A phenylalanine on a helix, with acidic residues on either side of it, was the most distinctive feature of this site on a bacterial DUF433 domain-containing protein. A series of nanobody variants was ranked against it. All structures and binding effects described here came from model predictions, and experiments might show something different.

Target sequence: MLVLTPKSYVEYRNDAYWVEGTRISLDSIVYTFRQGLSPESIVQSFPLLTLEQVYGAIAFYLANCTEIDAYLAAEEAAFDSMPQPLQASDPDLHNKLVAAKVARQQL

Starting nanobody: EVQVVESGGGLVQPGGSLRLSCAASGFSSGGIIGYTGWYRQAPGNQHERVAIIFNGGVTEYPDSVKGRFTISRDNAKNTGYLQMNSLKSEDTAVYYCATLIGSPDEPRRTYWGQGTQVTVSS

A model of the two together, with the target as the first chain:
Amino acid sequence: MLVLTPKSYVEYRNDAYWVEGTRISLDSIVYTFRQGLSPESIVQSFPLLTLEQVYGAIAFYLANCTEIDAYLAAEEAAFDSMPQPLQASDPDLHNKLVAAKVARQQL
Amino acid sequence: EVQVVESGGGLVQPGGSLRLSCAASGFSSGGIIGYTGWYRQAPGNQHERVAIIFNGGVTEYPDSVKGRFTISRDNAKNTGYLQMNSLKSEDTAVYYCATLIGSPDEPRRTYWGQGTQVTVSS
């Protein structure tokens, strides 16, 4: 009888979920899966992933969908609730931030 | 240091077209762009989201621009594009891009560009 070691497909680092050992976010896989794309179609959008990694990420999502849906919804809510650009609400602070950004760009 | 820079704004007549670019650069570890979104703001108005593209290619548009604006992304160049067709005077605004950028080695953050002016007038 062959006993295989379980494999992990998703890791949590820096407050986000990633396909294990890659720089591809779980978000990326889940959004395309929610759109109804097959794993075979999804993997064509992520040339650095294998089909195994895509299926593993989807399985992780399906096993944890309540928690992952909440995690993704929080990111979407932050984007949808993004305050007006500071230029419109606080021009002085906006100008300071723009100046700091320009200065960093010139280094 | 991660930077997001818009380009492609300008003056155009009604019915014309412009293509805006949102270039992301400065990743220390070859970062991954989560989403790219475009906002616009005319003087005296609150900002309006006009397009968003999520990772994997899902897009959303408000009714005010649907059918006229198309967002896309070139992952190899870490650059998002907003193709604006059939422009109207109501589209006159400063257009800002916002990009969710991060990696396993860096915290995810939304980065805003400086804005690019689009003016549609006769």

Residues are numbered sequentially along each chain, not by an antibody scheme. At the start, that phenylalanine, target F79, lay against binder Y35, Y39, R49 and I52. CDR2 met target S28, Y31 and Q35, while CDR3 reached target R13, N14, W18, R23 and D27. Each trial was made on the best design so far, called the template, and compared with it.

Trial 1 combined Y35V in CDR1 with N55L in CDR2, and predicted binding was stronger. The smaller valine still lay against target F79. Leucine gave up the asparagine's hydrogen bond to target S28 but stayed beside it and added a nonpolar contact with F46. The pose shifted, and binder Y39 gained a hydrogen bond to target D80. Neither replacement could be credited alone, and both entered the template.

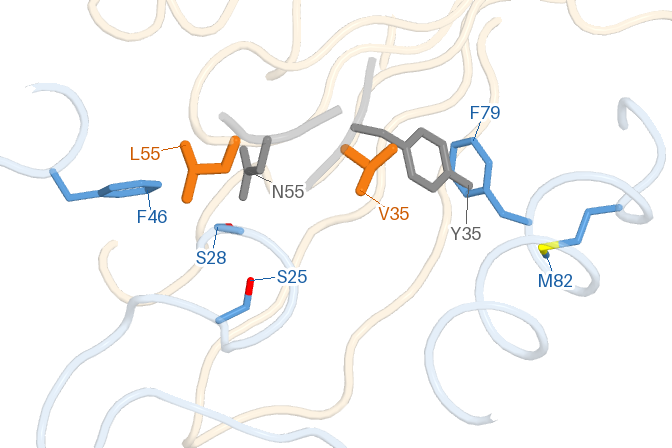
N55L and Y35V are shown with old side chains gray, new ones orange, and target residues including S28, F46 and F79 blue. These views use one predicted model apiece and draw its polar contacts as dashes; the text follows the consensus of the predictions, so the two can differ.

In trial 2, the CDR3 replacement D105Q was predicted to impair binding. The aspartate's salt bridge with target R13 gave way to a hydrogen bond with target R23, and the pose moved. A neutral amide seemed a poor substitute for a negative charge beside these arginines, and D105 stayed.

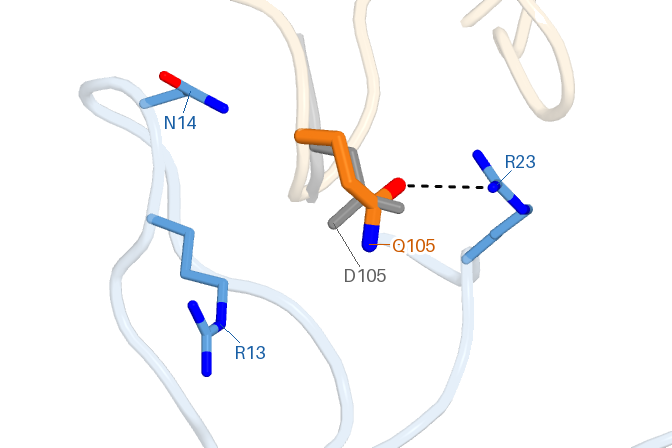
D105Q is shown with target R13, N14 and R23.

G30S in CDR1 gave stronger predicted binding in trial 3. Serine kept the glycine's backbone hydrogen bond to target R23, while further backbone bonds formed from binder S29 to target R23 and from binder P104 to target R13. Being less flexible than glycine, serine may have steadied the loop. It was carried forward.

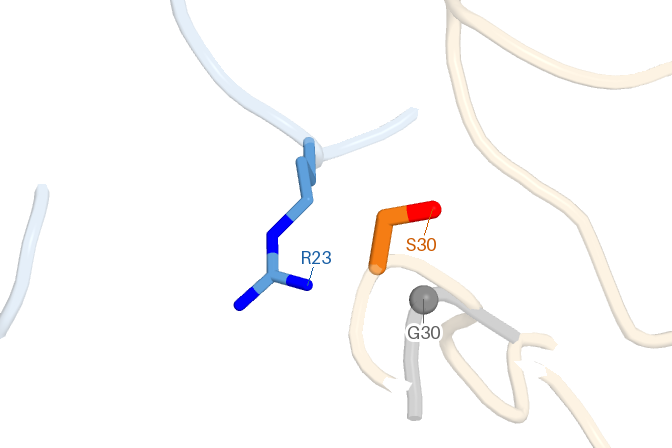
G30S is shown beside target R23.

Trial 4 paired S103Y with R108W in CDR3, and predicted binding was far weaker. Binder S103 had rested against target R23. Binder R108 had lain along target W18, formed salt bridges with D27 and E75, and hydrogen-bonded to Y71. The variant could not be placed reliably, so lost charge and added bulk were only possible explanations.

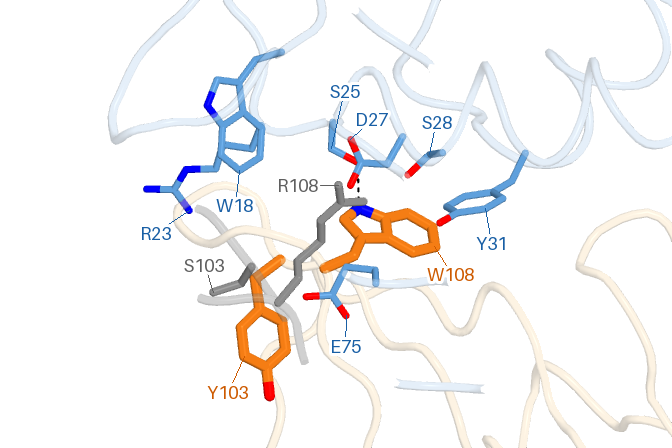
R108W and S103Y are shown with target residues including W18, R23, D27 and E75.

Trial 5 made the single replacement V35R, which was predicted to improve binding. Arginine preserved the valine's contact with target F79 and added salt bridges to D27 and E75, while binder R49 gained one to target E76. The side chain apparently suited both features of this patch, offering a hydrocarbon stem to the ring and a positive tip to the acids. R35 joined the template.

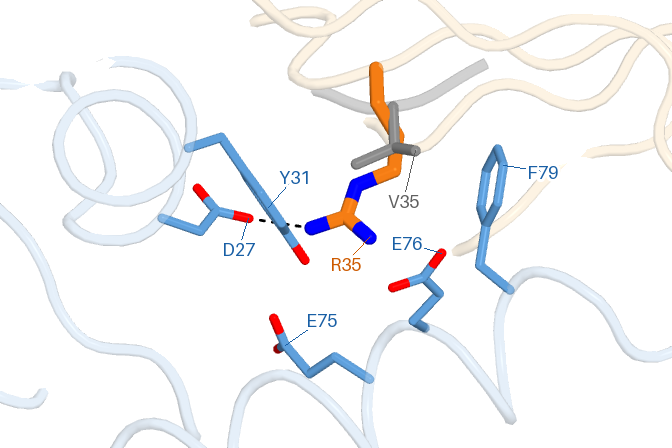
V35R is shown among target D27, Y31, E75, E76 and F79.

With P104L and R108S in trial 6, predicted binding became much weaker. Leucine retained the proline's contact with target R13 and its backbone hydrogen bond to N14, but lost the backbone bond to R13 and the packing against W18 and R23. Serine at binder position 108 only grazed target N14 and W18, without the arginine's salt bridges. Either loss could have contributed.

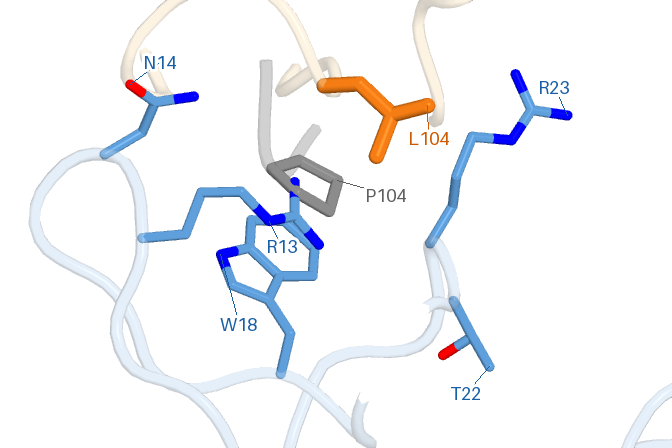
P104L is shown with target R13, N14, W18, T22 and R23.

Trial 7 brought D105Y and T110V into CDR3, a pair predicted to impair binding. Tyrosine merely brushed target R13, where aspartate had formed a salt bridge. Valine kept the threonine's contact with target F79 and also reached M82, but binder R49 lost its bridge to target E76. The missing charge at position 105 was a plausible cause, as in trial 2, and the valine's own effect remained unknown.

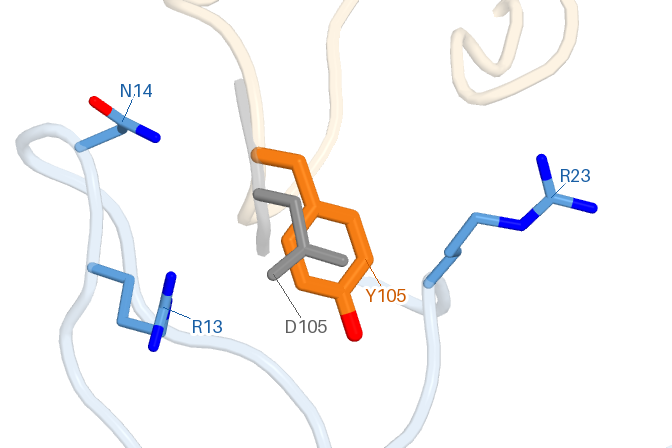
D105Y is shown near target R13, N14 and R23.

R35W, alone in trial 8, left predicted binding far weaker. Tryptophan still met target F79 but could not form the salt bridges to D27 and E75. Binder Y39 also lost its hold on target D80, and binder R49 its bridge to target E76. An aromatic partner for F79 evidently could not make up for the positive charge.

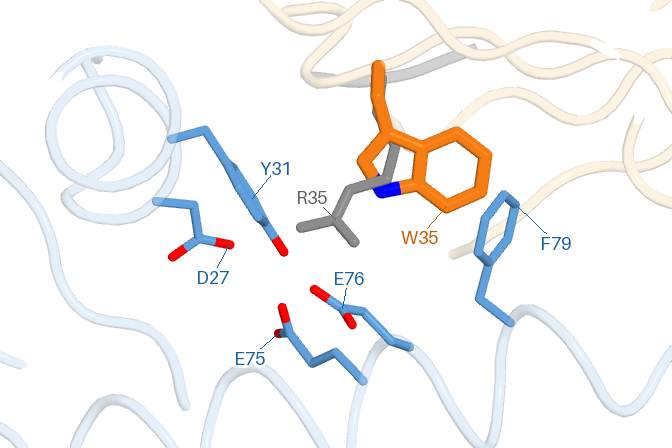
R35W is shown with target D27, Y31, E75, E76 and F79.

Trial 9 combined G56R in CDR2 with G102A in CDR3 and was predicted to impair binding severely. Binder G56 had only skimmed target T32, S45 and F46, and binder G102 had done the same at target W18. No dependable pose emerged for the variant. The glycines may have allowed a close approach or particular backbone turns, but their faint contacts did not explain the result.

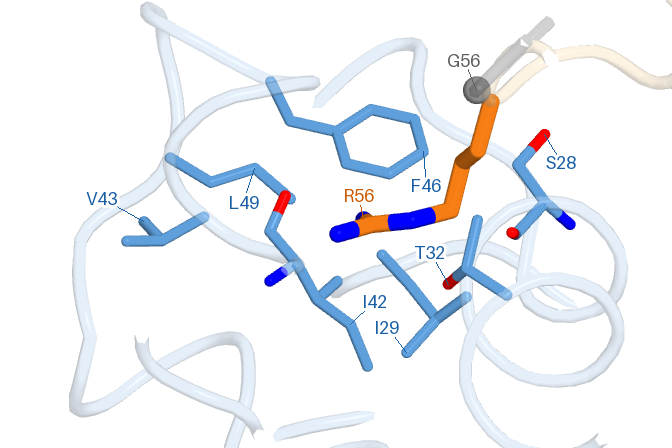
G56R is shown with the variant laid onto the earlier design's pose, near target residues including S28, T32 and F46.

Trial 10 introduced F54M in CDR2 and R108I in CDR3, and predicted binding was much weaker. The nanobody took a different pose, in which methionine found no consistent partner, whereas phenylalanine had rested against target Y31. Isoleucine lay against target D27 and Y31, with a backbone hydrogen bond to D27, but lacked the arginine's salt bridges. The new contacts apparently did not repay the aromatic and charged ones lost.

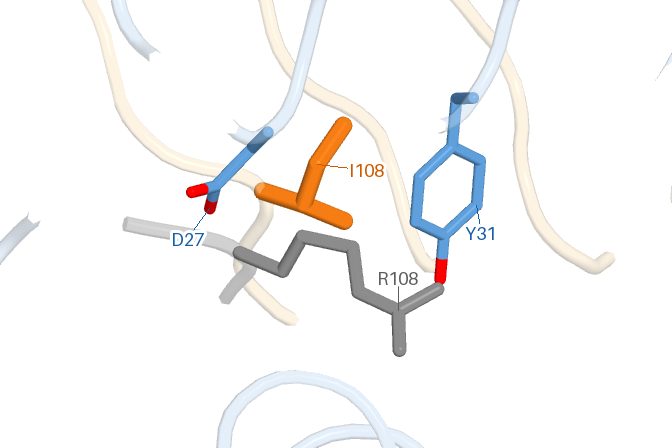
R108I is shown with target D27 and Y31, with the old binder laid onto the new pose.

R35Q and the CDR3 replacement T99P, together in trial 11, were predicted to impair binding greatly. Glutamine made no salt bridges and hardly reached target F79, and proline lost the threonine's marginal contact with that ring. The pose shifted, and binder S30 and I32 lost contacts with target R23. Loss of charge fitted the result, although proline might also have distorted the base of CDR3.

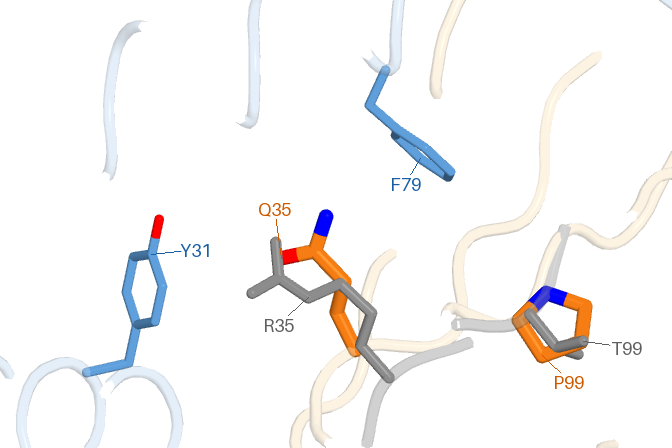
R35Q and T99P are shown with target Y31 and F79, with the old binder laid onto the new pose.

In trial 12, F54V with the CDR3 replacement E106L gave far weaker predicted binding. Locally little changed: valine still met target Y31, and leucine, like glutamate, only grazed target N14. The pose shifted, however, and binder R35 lost its salt bridges to target D27 and E75, as did binder R49 to target E76. The cost therefore seemed to arise away from the replaced residues.

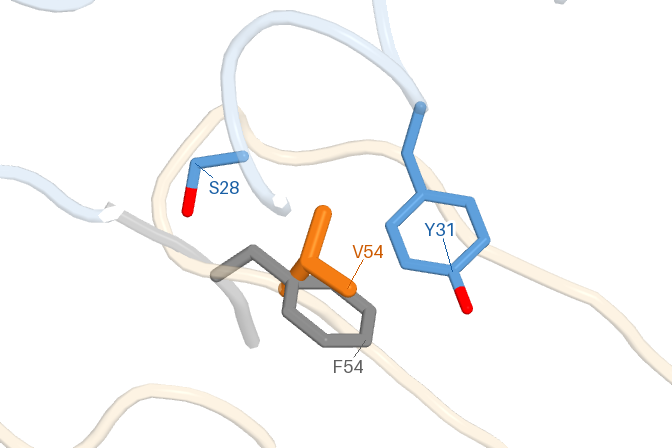
F54V is shown beside target S28 and Y31.

Trial 13 coupled S30G with R35W, and predicted binding was much weaker. Glycine kept the backbone hydrogen bond to target R23, while tryptophan retained contact with target F79 but lost the salt bridges. In the shifted pose, binder Y39 exchanged target D80 for M82. Since R35W alone had caused a large decline, it was probably sufficient here too.

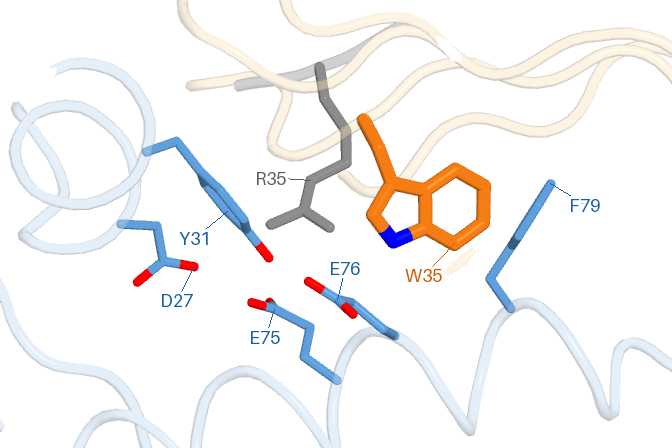
R35W is shown among target D27, Y31, E75, E76 and F79.

P104D was predicted to impair binding in trial 14. Aspartate kept the backbone hydrogen bond to target N14, but not the bond to R13 or the proline's packing against R13, W18 and R23. Neighbouring binder D105 also lost its salt bridge to target R13. Despite the nearby arginines, this position appeared to benefit more from proline's rigid ring than from another acid.

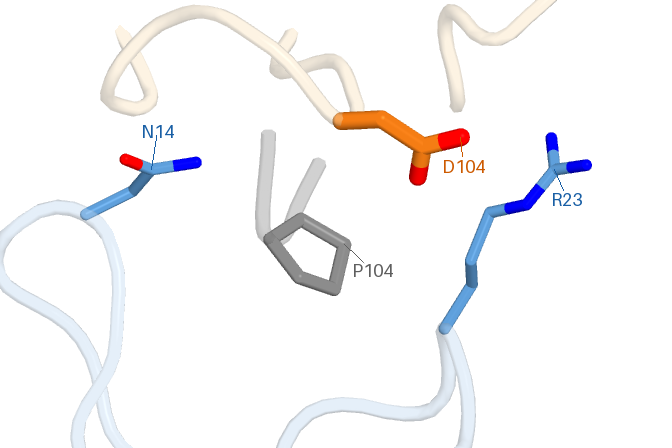
P104D is shown with target N14 and R23, with the old binder laid onto the new pose.

Trial 15 placed S103I and T110W in CDR3, making predicted binding far weaker. In the template, binder S103 had only slight contact with target N14 and W18, and binder T110 sat against target F79. The variant's pose was too uncertain to interpret. Tryptophan may have crowded F79, or isoleucine may have disturbed the loop.

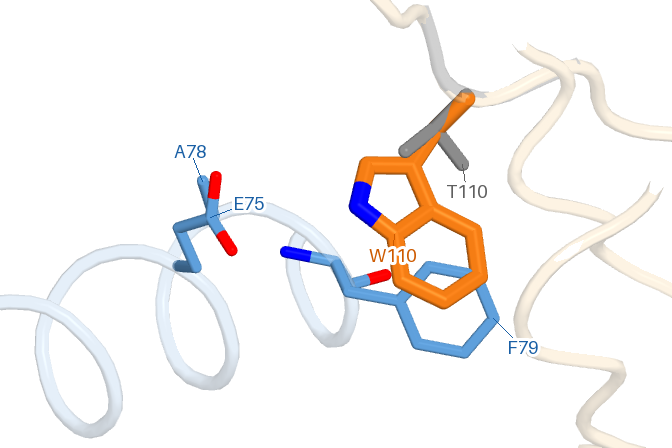
T110W is shown near target E75, A78 and F79, with the variant laid onto the earlier design's pose.

For I32W in CDR1, tested in trial 16, predicted binding was weaker. Both isoleucine and tryptophan lay against target R23, so the contacts did not account for the difference.

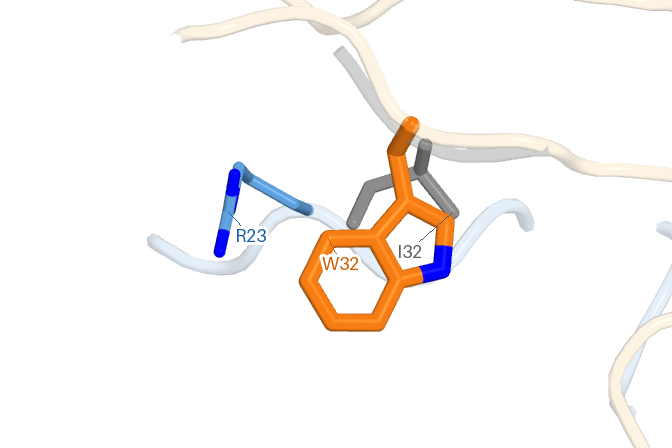
I32W is shown next to target R23.

Trial 17 joined F54Y to R108V and was predicted to impair binding sharply. In a different pose, tyrosine had no stable contact in place of the phenylalanine's with target Y31. Valine behaved like isoleucine in trial 10, meeting target D27 and Y31 and forming a backbone hydrogen bond to D27. Losing the arginine's salt bridges may have displaced the nanobody in both trials, but position 54 had also changed each time.

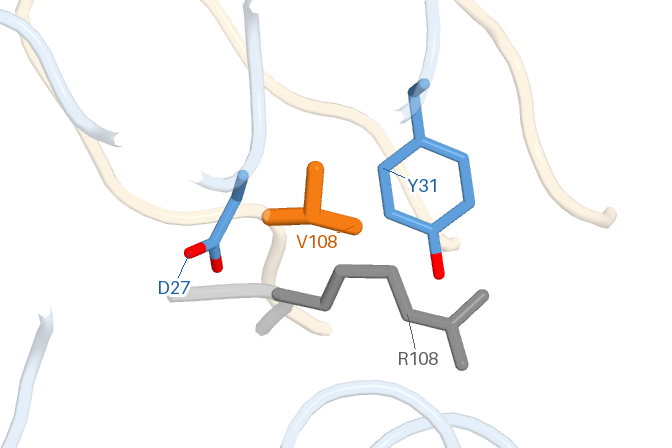
R108V is shown with target D27 and Y31, with the old binder laid onto the new pose.

In trial 18, R35W with D105A produced far weaker predicted binding. Tryptophan stayed against target F79 without bridging to D27 or E75, and alanine gave up the salt bridge to target R13 for a faint contact with N14. Binder R49 also lost its bridge to target E76. The result agreed with the single replacements that had removed either charge.

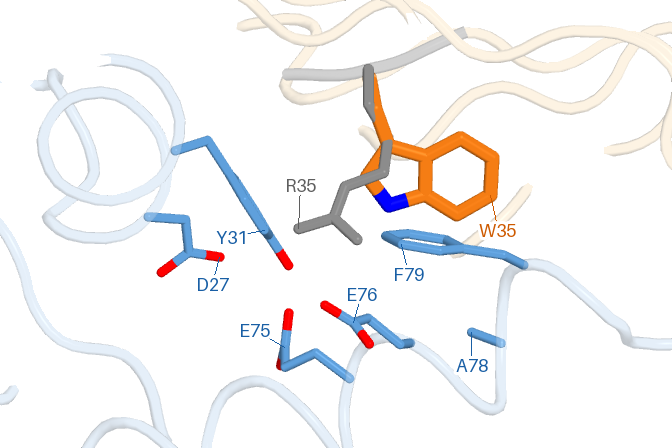
R35W is shown with target residues including D27, E75, E76 and F79.

The best design overall was the template from trial 5, which differed from the start by G30S, Y35R and N55L. Its predicted binding was far stronger than that of the starting nanobody, and its interface was modelled with confidence.

Final nanobody: EVQVVESGGGLVQPGGSLRLSCAASGFSSSGIIGRTGWYRQAPGNQHERVAIIFLGGVTEYPDSVKGRFTISRDNAKNTGYLQMNSLKSEDTAVYYCATLIGSPDEPRRTYWGQGTQVTVSS

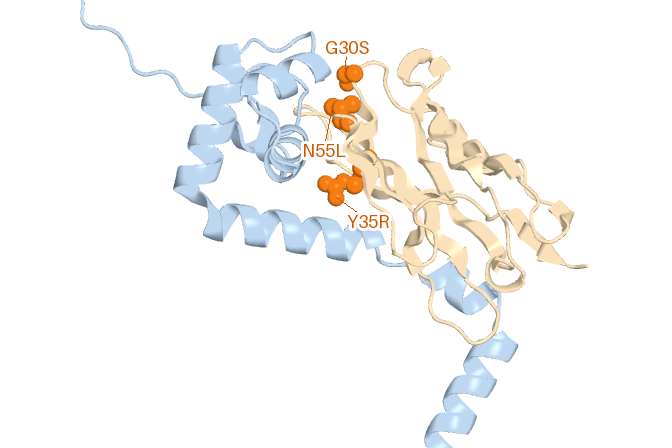
The whole final complex is shown with the target pale blue, the binder pale orange, and side chains that differ from the start as orange spheres.

The predictions favored a binder that surrounded target F79 while offering positive charge to the nearby acids. The clearest preference was for arginine at binder position 35, which touched the ring and bridged to target D27 and E75. Binder Y39, I52, A98, L100 and T110 completed the packing around F79, and binder R49 paired with target E76 and D80. Binder R108 also engaged target D27 and E75, and every variant lacking it fared far worse, although it was never replaced alone.

Near target R13 and R23, the predictions favored a binder with proline at 104, aspartate at 105, serine over glycine at 30, and isoleucine over tryptophan at 32. In CDR2, the best design set phenylalanine at 54 against target Y31 and leucine at 55 against target F46, choices tested only through paired replacements. The main changes to avoid were neutral residues at binder positions 35, 105 and 108, and loss of the proline at 104. Enlarging binder G56 with G102, or S103 with T110, was also strongly disfavored, though the responsible position in each pair remained unresolved.